# Reading a minibinder's interface with DNA polymerase IV

DNA polymerase IV is a bacterial enzyme that copies past damaged DNA. The target here was a gammaproteobacterial sequence that may represent a single domain of it.

Target: MSVTLAEDIHEWSDCEAIIEHLYPELERRLAIVKPDLLIARQGVKLKFNDFQQTTQEHVWPQLNKEDLITTARKTWNERRGERGVRLVGLHVTLLDPQLERQLVLGL

The site ran along an exposed β-strand edge, taking in the neighboring helix, one face of the sheet and the C-terminal tail. The starting design, an 87-residue minibinder, laid its own strand along that edge and two helices across the sheet.

Starting binder: NYFRILALDVQIPGEKSKYDLMMERLDRQKYRDRERAGNRVMREHLRNGGKLSSAEIRRAIFKEVDKVSAYYDRKNDKVAELAKADQ

A model of the two together, with the target as the first chain:
């Protein structure tokens, strides 16, 4: 999907709306390889209008929109420093299903 | 492979500068090298008889994965500085 932005975003409500828009696509893509949506970490990325970027990621057991929004809100409040935001990203880190079976059996 | 990283960077579409493209390349390298590091740690674990607990091997994997992230994050910070100076 390609859309040219007219301007940076400066309001949390716009950032939250973008996350709401992005999340179904993340869920769809994850479900292809992990139908149970189990993960090892999830997080967010913001890129600012001075090209600086920050990534916040934490251990989390299953893809969850509300946690991603909470994480993004925290990042917005703590890292933005009144800059405009030009990129909002979501990411997950997961272990291969075969690895997960081995770890469970090894317990 | 035993360890996979799925990084779905969904971004607001917009005009990209050469600095955005440089940072995107670094991020692609970051995720590739994170996967390589995590799989290397897992292979060594299995080669050594799989003696680490589930929690221990996860910590070992992410310790090495996070070192890779730090390396690439420093590189991205330098590109951002160049881009900012070029504004």
């Amino acid at each position: 999907m390609s859309v040219t932005l007219a301007e940076d975003i400066h309001e949390w409500s716009d950032c939250e709306a973008i996350i709401e828009h992005l999340y179904p696509e993340l869920e769809r893509r994850l479900a292809i390889v992990k139908p149970d949506l189990l993960i090892a970490r999830q997080g967010v990325k913001l890129k600012f209008n001075d090209f600086q970027q920050t990534t916040q990621e934490h251990v989390w057991p299953q893809l969850n929109k509300e946690d991603l929004i909470t994480t993004a809100r925290k990042t917005w409040n703590e890292r933005r420093g009144e800059r405009g935001v030009r990129l909002v990203g979501l990411h997950v880190t997961l272990l291969d299903p075969q690895l997960e079976r081995q770890l469970v059996l090894g317990l | 492979n035993y360890f996979r990283i799925l990084a779905l960077d969904v971004q607001i579409p917009g005009e990209k500068s050469k600095y955005d493209l440089m940072m995107e390349r670094l991020d692609r390298q970051k995720y590739r090298d994170r996967e390589r590091a995590g799989n290397r740690v897992m292979r060594e674990h299995l080669r050594n008889g799989g003696k680490l607990s589930s929690a221990e091997i996860r910590r070992a994997i992410f310790k090495e994965v996070d070192k890779v992230s730090a390396y690439y994050d420093r590189k991205n910070d330098k590109v951002a500085e160049l881009a900012k100076a070029d504004q």

Every structure and binding outcome below came from computational prediction, with nothing measured. Each mutant was made from, and compared with, the best design so far, called the template. Changes always refer to the binder.

## The strand edge

Flag on L8Y: probably no effect on predicted affinity. In the binder's strand, L8 had packed against L26 of the target helix. The larger, more polar tyrosine only grazed target M1, R29 and L90, so the extra bulk found no snug fit.

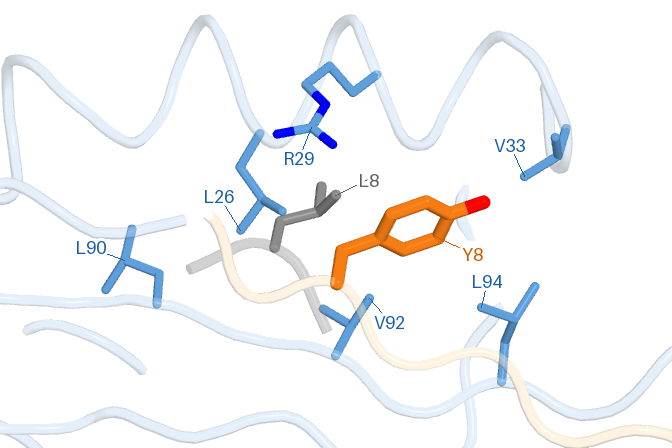
L8Y near target L26, R29 and L90, with the old side chain gray, the new one orange and target residues blue. Each close-up shows one of several predicted models, with close polar atoms joined by dashes; the text goes by what most predictions agree on, which may be fewer bonds.

Versus the template, L6A with S54G was predicted to bind about equally well. Binder L6 had packed against target L30, V92 and L94 and hydrogen-bonded to V92 through the backbone. Alanine kept only faint contacts, and G54, in the second helix, loosened its hold on target L103. The contacts did not explain why these losses cost so little.

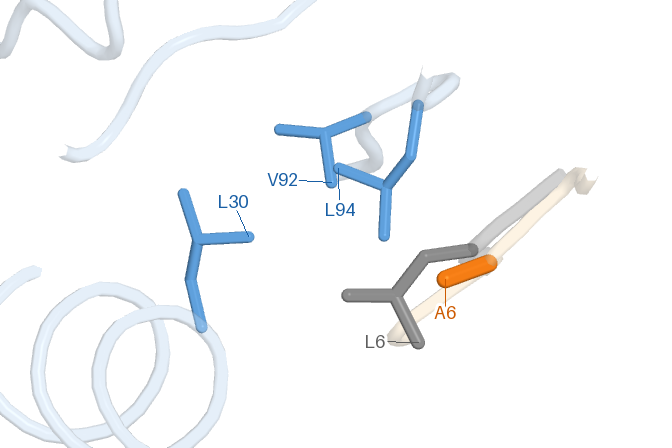
L6A beside target L30, V92 and L94.

Note on L6F with Q11E: modelled binding stayed roughly put. Binder F6 traded target L30 for V33 while keeping V92, L94 and the backbone bond. Further along the strand, E11 lay against target L87 as glutamine had. The hydrophobic patch apparently had room for a ring.

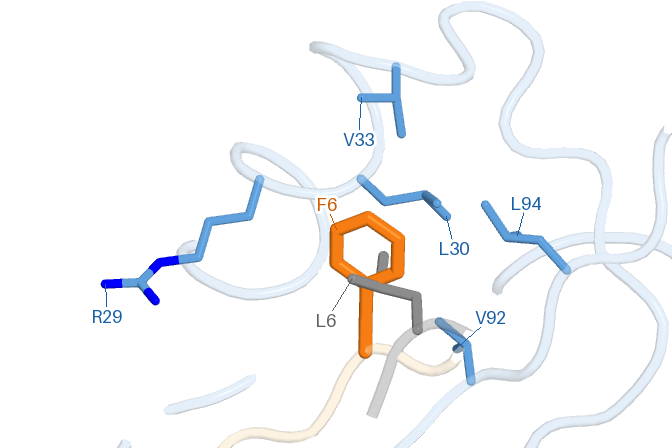
L6F among target L30, V33, V92 and L94.

## The sheet face and the strand beside it

A7P with M23N was flagged as a predicted affinity gain, and this mutant became the template. In the first helix, M23 had packed against target K47, F51 and Q53, whereas asparagine hydrogen-bonded to K47. In the strand, A7 had brushed target H91, and proline made no steady contact. Binder N76 also settled against target Q53.

A small amide may have suited this polar surroundings better than methionine, or proline may have stiffened the strand. Neither change was tried alone, so the credit could not be divided.

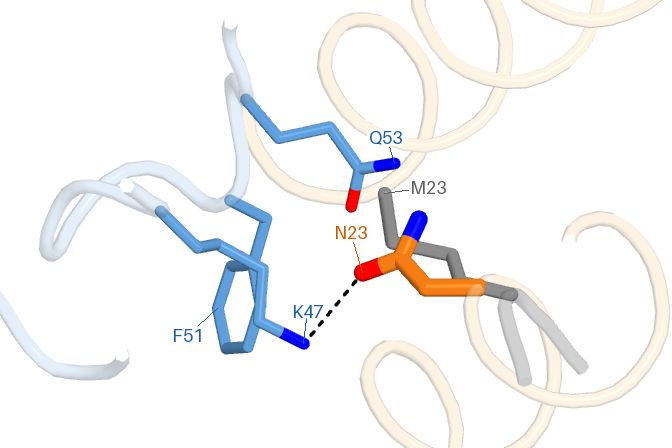
M23N facing target K47, F51 and Q53.

Against the new template, D9E was expected to bind about as well. Binder D9 had only skimmed target K45 and L90 in this model. The longer glutamate made a salt bridge to K45 and packed against target L87 and G89. An exposed charge pair competes with water, which may be why it brought no clear benefit.

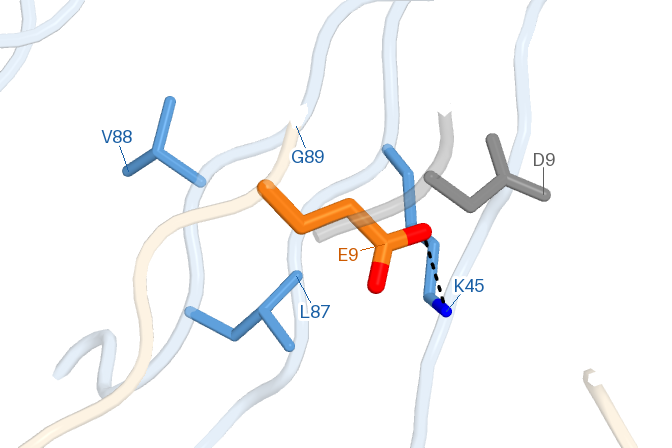
D9E near target K45, L87 and G89, with the old binder laid onto the new pose.

## The second helix and the target's tail

With R58Y, predicted binding went down. Binder R58 had lightly touched target A40, L95 and L103, and tyrosine packed more fully against both leucines, so the contacts alone did not explain the decline. Removing a positive charge near target E100, the arginine's partner in the starting design, was one possible cause.

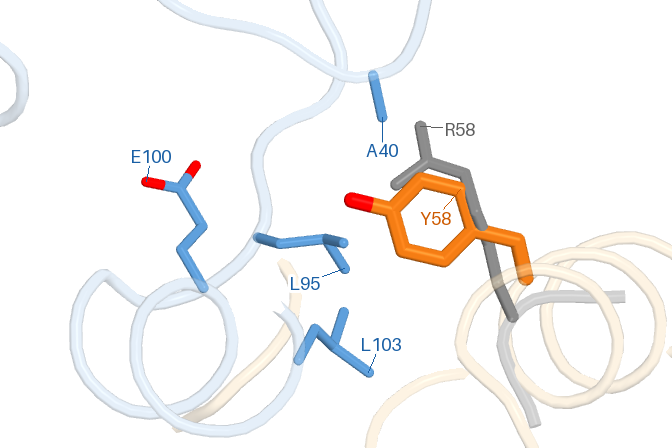
R58Y near target A40, L95, E100 and L103.

Flag on D9S with F62Y: little or no predicted shift in affinity. Binder S9 rested on target L87. In the second helix, F62 had packed against target A40, R41 and T93; tyrosine kept the R41 contact and hydrogen-bonded to T93. Retaining an aromatic ring plausibly kept that patch covered.

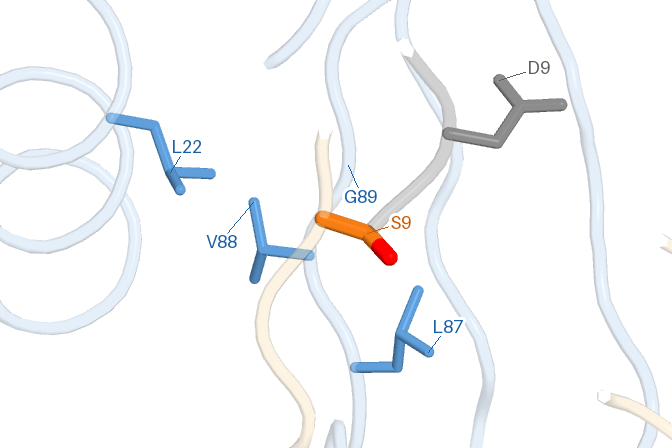
D9S near target L87, V88 and G89, with the old binder laid onto the new pose.

Versus the template, M42A was predicted to bind better, and it was carried forward alongside A7P and M23N. Position 42, in the first helix, packed against target L99 both before and after. The new contacts appeared nearby: binder L46 reached L99, while R58 and I61 packed against target L95. Trimming the long methionine probably let the tail nestle closer to both helices.

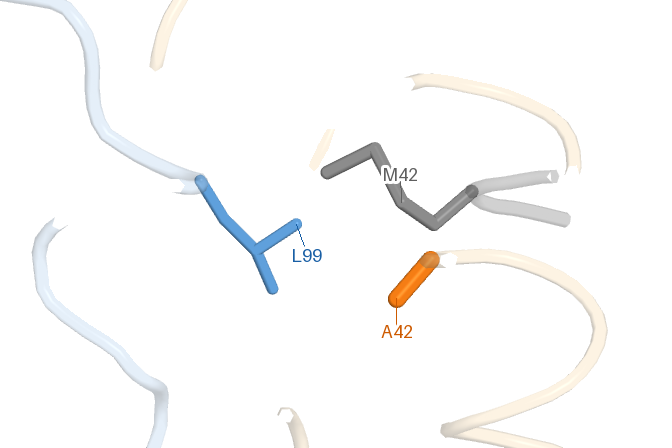
M42A next to target L99.

## Along the paired strands

L6V with G50E left modelled binding about where it was. Binder V6 lost the contact with target L30 but kept both the packing and the backbone bond with V92. In a binder loop, E50 grazed target L103, where glycine had made no steady contact. Position 6 again appeared relaxed about side-chain size.

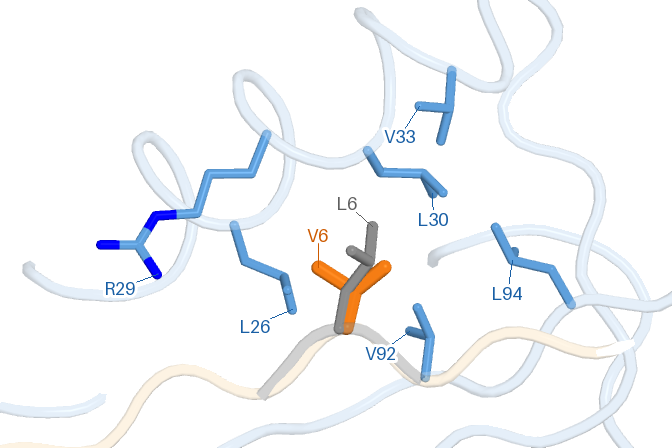
L6V among target L30, V33, V92 and L94.

Flag on R4H with A83L: a large predicted affinity loss. In the strand, H4 kept arginine's backbone bond and packing with target L94, and in the second helix, L83 still met target F51. Elsewhere, hydrogen bonds from binder Q11 to the target R86 backbone and from binder N23 to target K47 disappeared. Lost charge at position 4 or crowding at 83 could have been responsible, but the pair did not separate them.

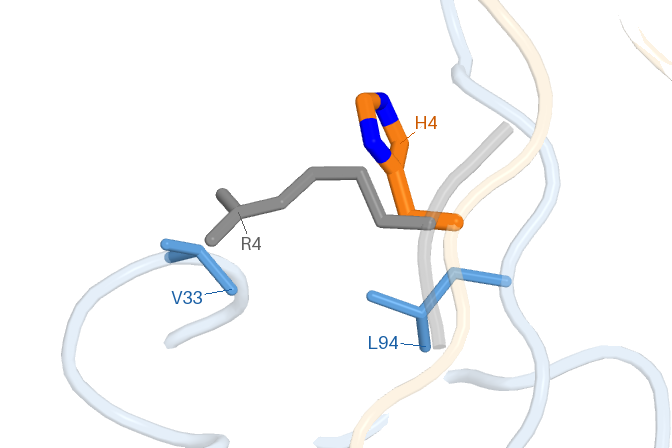
R4H beside target V33 and L94.

Compared with the template, Y2R was expected to bind worse. Near the binder's N-terminus, Y2 had packed against target D96 and L99 and made a backbone bond to D96. Arginine kept the D96 contacts but formed no salt bridge and let go of L99. A flat ring seemed a better partner for that leucine than a flexible, charged chain.

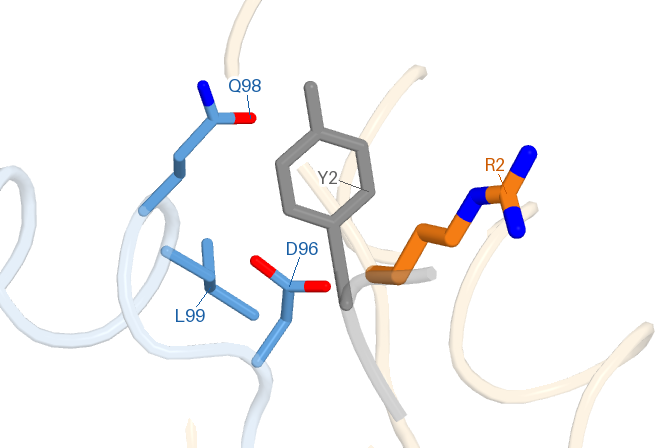
Y2R near target D96, Q98 and L99.

## Where the second helix crosses the sheet

Note on F62K: predicted binding fell sharply. The binder's phenylalanine had covered target A40, R41 and T93, whereas lysine merely grazed R41. Neighboring binder I61 also came away from target L95. The likely cost was the loss of a broad nonpolar surface, perhaps compounded by placing a positive charge beside an arginine.

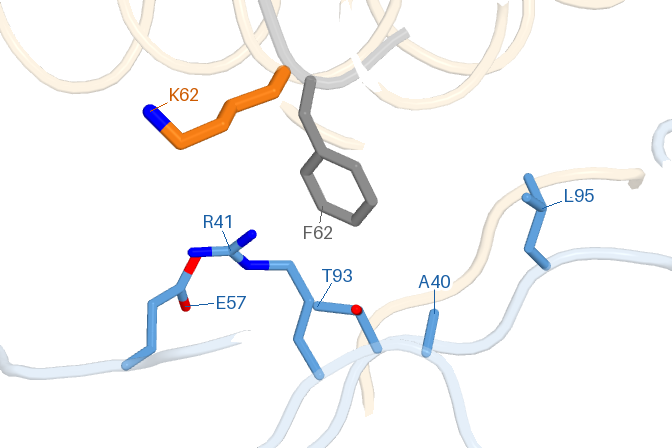
F62K facing target A40, R41 and T93.

R58L was flagged as a predicted affinity loss. In this template, binder R58 had packed against target L95 and formed a salt bridge with target E100. Leucine preserved only the packing, and several contacts shifted elsewhere. Together with R58Y, this suggested that a long, positively charged side chain suited the spot, although the bridge itself came and went between models.

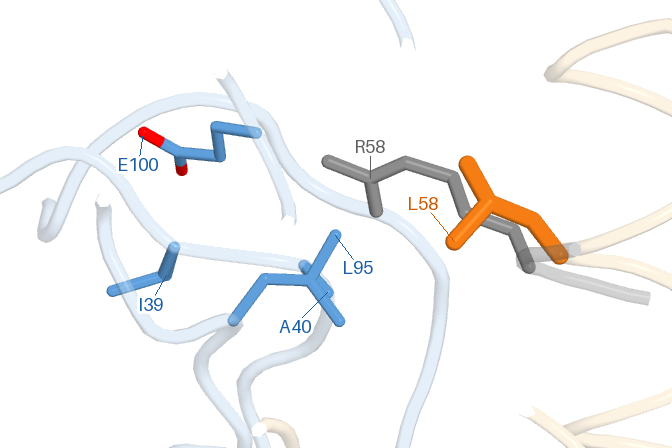
R58L near target A40, L95 and E100.

Versus the template, L6F with F62M was predicted to bind far worse. Binder F6 kept leucine's contacts and added target V33 and L94, while M62 held on to target R41 but lost A40 and T93. Since L6F had been tolerated in an earlier pair, suspicion fell on F62M, though it was not tested alone. A flexible hydrophobic chain may have been a poor substitute for a ring.

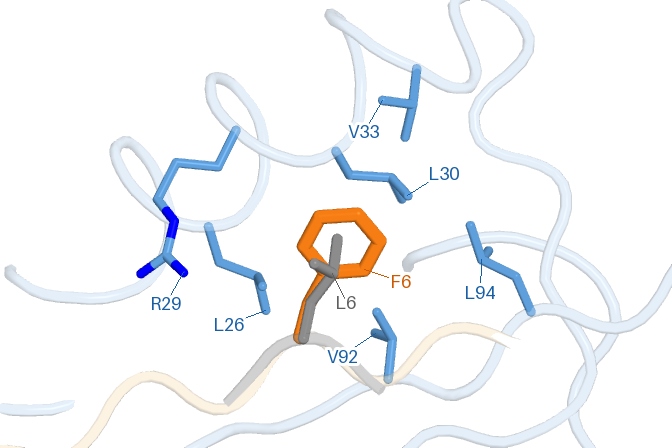
L6F among target L30, V33, V92 and L94.

## Charges across the sheet

With R34K, modelled binding held about steady. In the first helix, R34 had formed a salt bridge with target E57, and lysine found no lasting partner. The hydrogen bond from binder N23 to target K47 also vanished, so neither interaction looked essential.

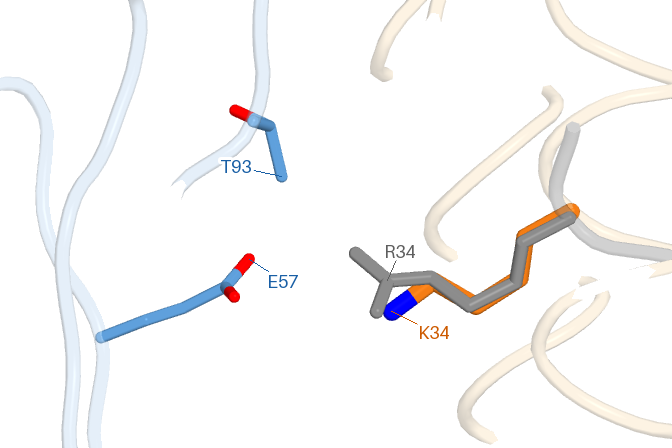
R34K near target E57 and T93.

Flag on D9A: predicted affinity was essentially unchanged. In this template, binder D9 had bridged to target K45 and packed against target L87 and G89. Alanine kept only the L87 contact. With glutamate and serine also tolerated, the charge at position 9 appeared optional.

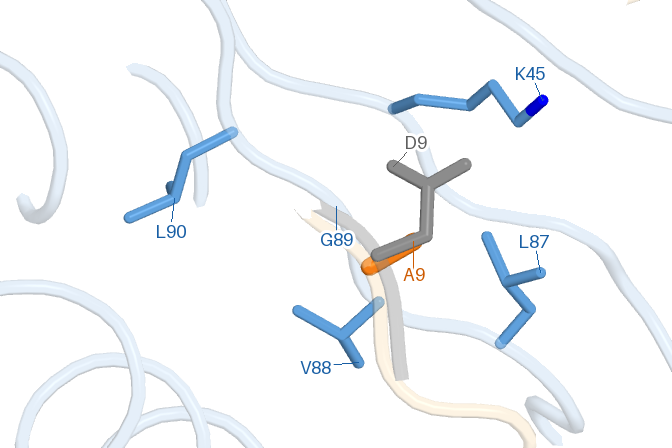
D9A near target K45, L87 and G89.

Relative to the template, F62E was expected to bind much worse. Glutamate made a salt bridge with target R41 but gave up A40 and T93, and binder R58 and I61 both lost their packing on target L95. Opposite charges had now fared badly at position 62, which pointed to the missing ring as the shared problem.

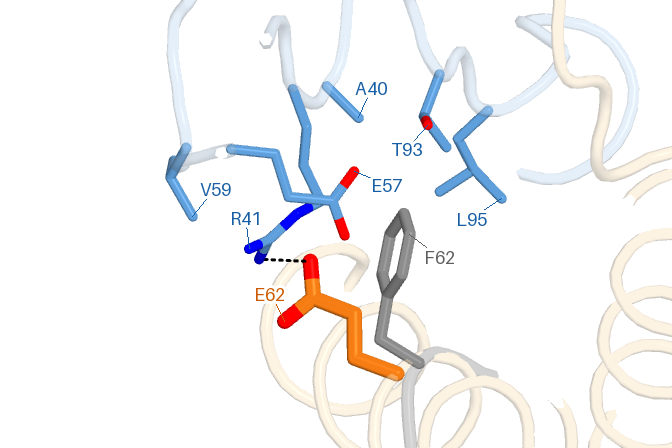
F62E facing target A40, R41, T93 and L95.

## The binder's N-terminal stretch

Note on R4L with N76V: predicted binding dropped steeply. Binder L4 retained the backbone bond and packing with target L94, and V76, in the second helix, still lay against target Q53. Binder N23 switched from target K47 to the F51 backbone, and binder I61 left target L95. These modest shifts did not readily explain so large a drop. Both mutants lacking R4 had fared badly, but each carried a second change.

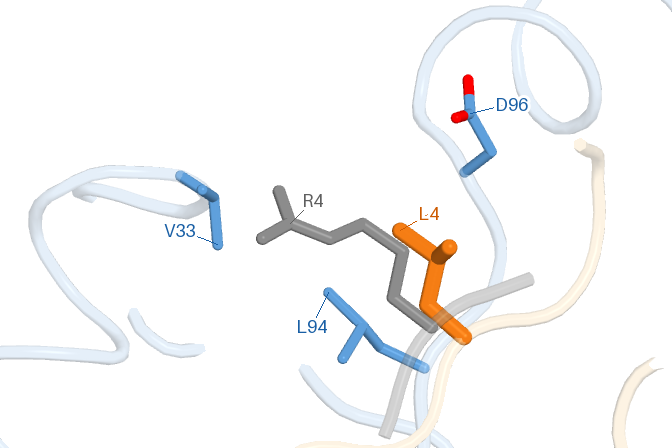
R4L beside target V33, L94 and D96.

I5T was flagged as roughly neutral for predicted affinity. In the strand, I5 had packed against target T93, and threonine leaned on target H91 instead. Both residues are β-branched and comfortable in strands, which may explain the easy exchange.

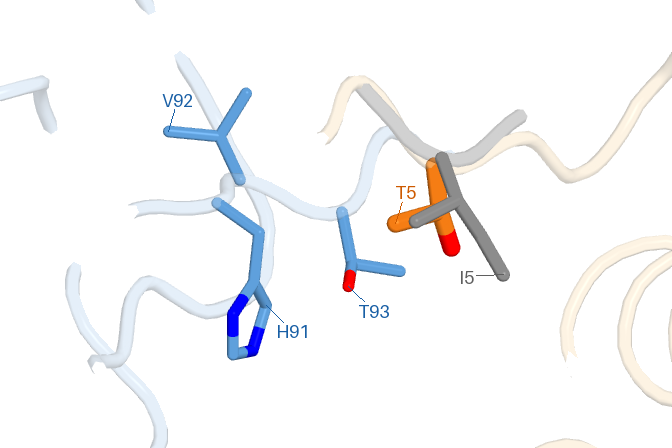
I5T near target H91, V92 and T93.

## What this target wants from a binder

The best design overall carried A7P, M23N and M42A. It was predicted to bind far better than the starting design, with a confidently modelled interface.

Final binder: NYFRILPLDVQIPGEKSKYDLMNERLDRQKYRDRERAGNRVAREHLRNGGKLSSAEIRRAIFKEVDKVSAYYDRKNDKVAELAKADQ

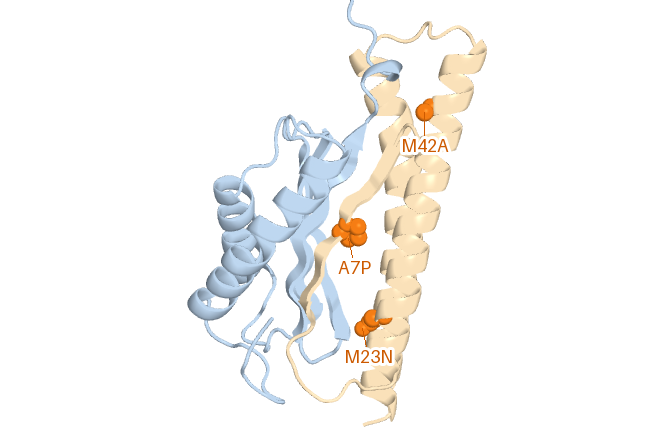
The final complex, with the target pale blue, the binder pale orange and side chains that differ from the start as orange spheres.

The predictions favored a strand paired along the target's edge, with backbone bonds running from binder Y2, R4, L6, L8, V10 and I12 to target D96, L94, V92, L90, V88 and R86, respectively. Side chains in the middle of that strand were forgiving: positions 5, 6, 8 and 9 all accepted substitutes without a clear gain or loss.

The clearest preference was for an aromatic ring at binder position 62, over target A40, R41 and T93. Near the target's tail, the models favored tyrosine at binder position 2, arginine at 58 and a small side chain at 42. Proline at 7 and asparagine at 23 were favored as a pair. Binder D20 and D27 also met target K47, R86 and K45 with salt bridges, and Y19, A80 and A83 surrounded target F51, although none of these was changed alone.

The predictions argued against a charged residue at binder position 62, and probably methionine too, as well as arginine at 2 and tyrosine or leucine at 58. Keeping R4, N76 and A83 was the cautious choice, since their individual roles remained unresolved. An added salt bridge was no guarantee of better predicted binding, least of all when it came at the expense of a well-seated ring.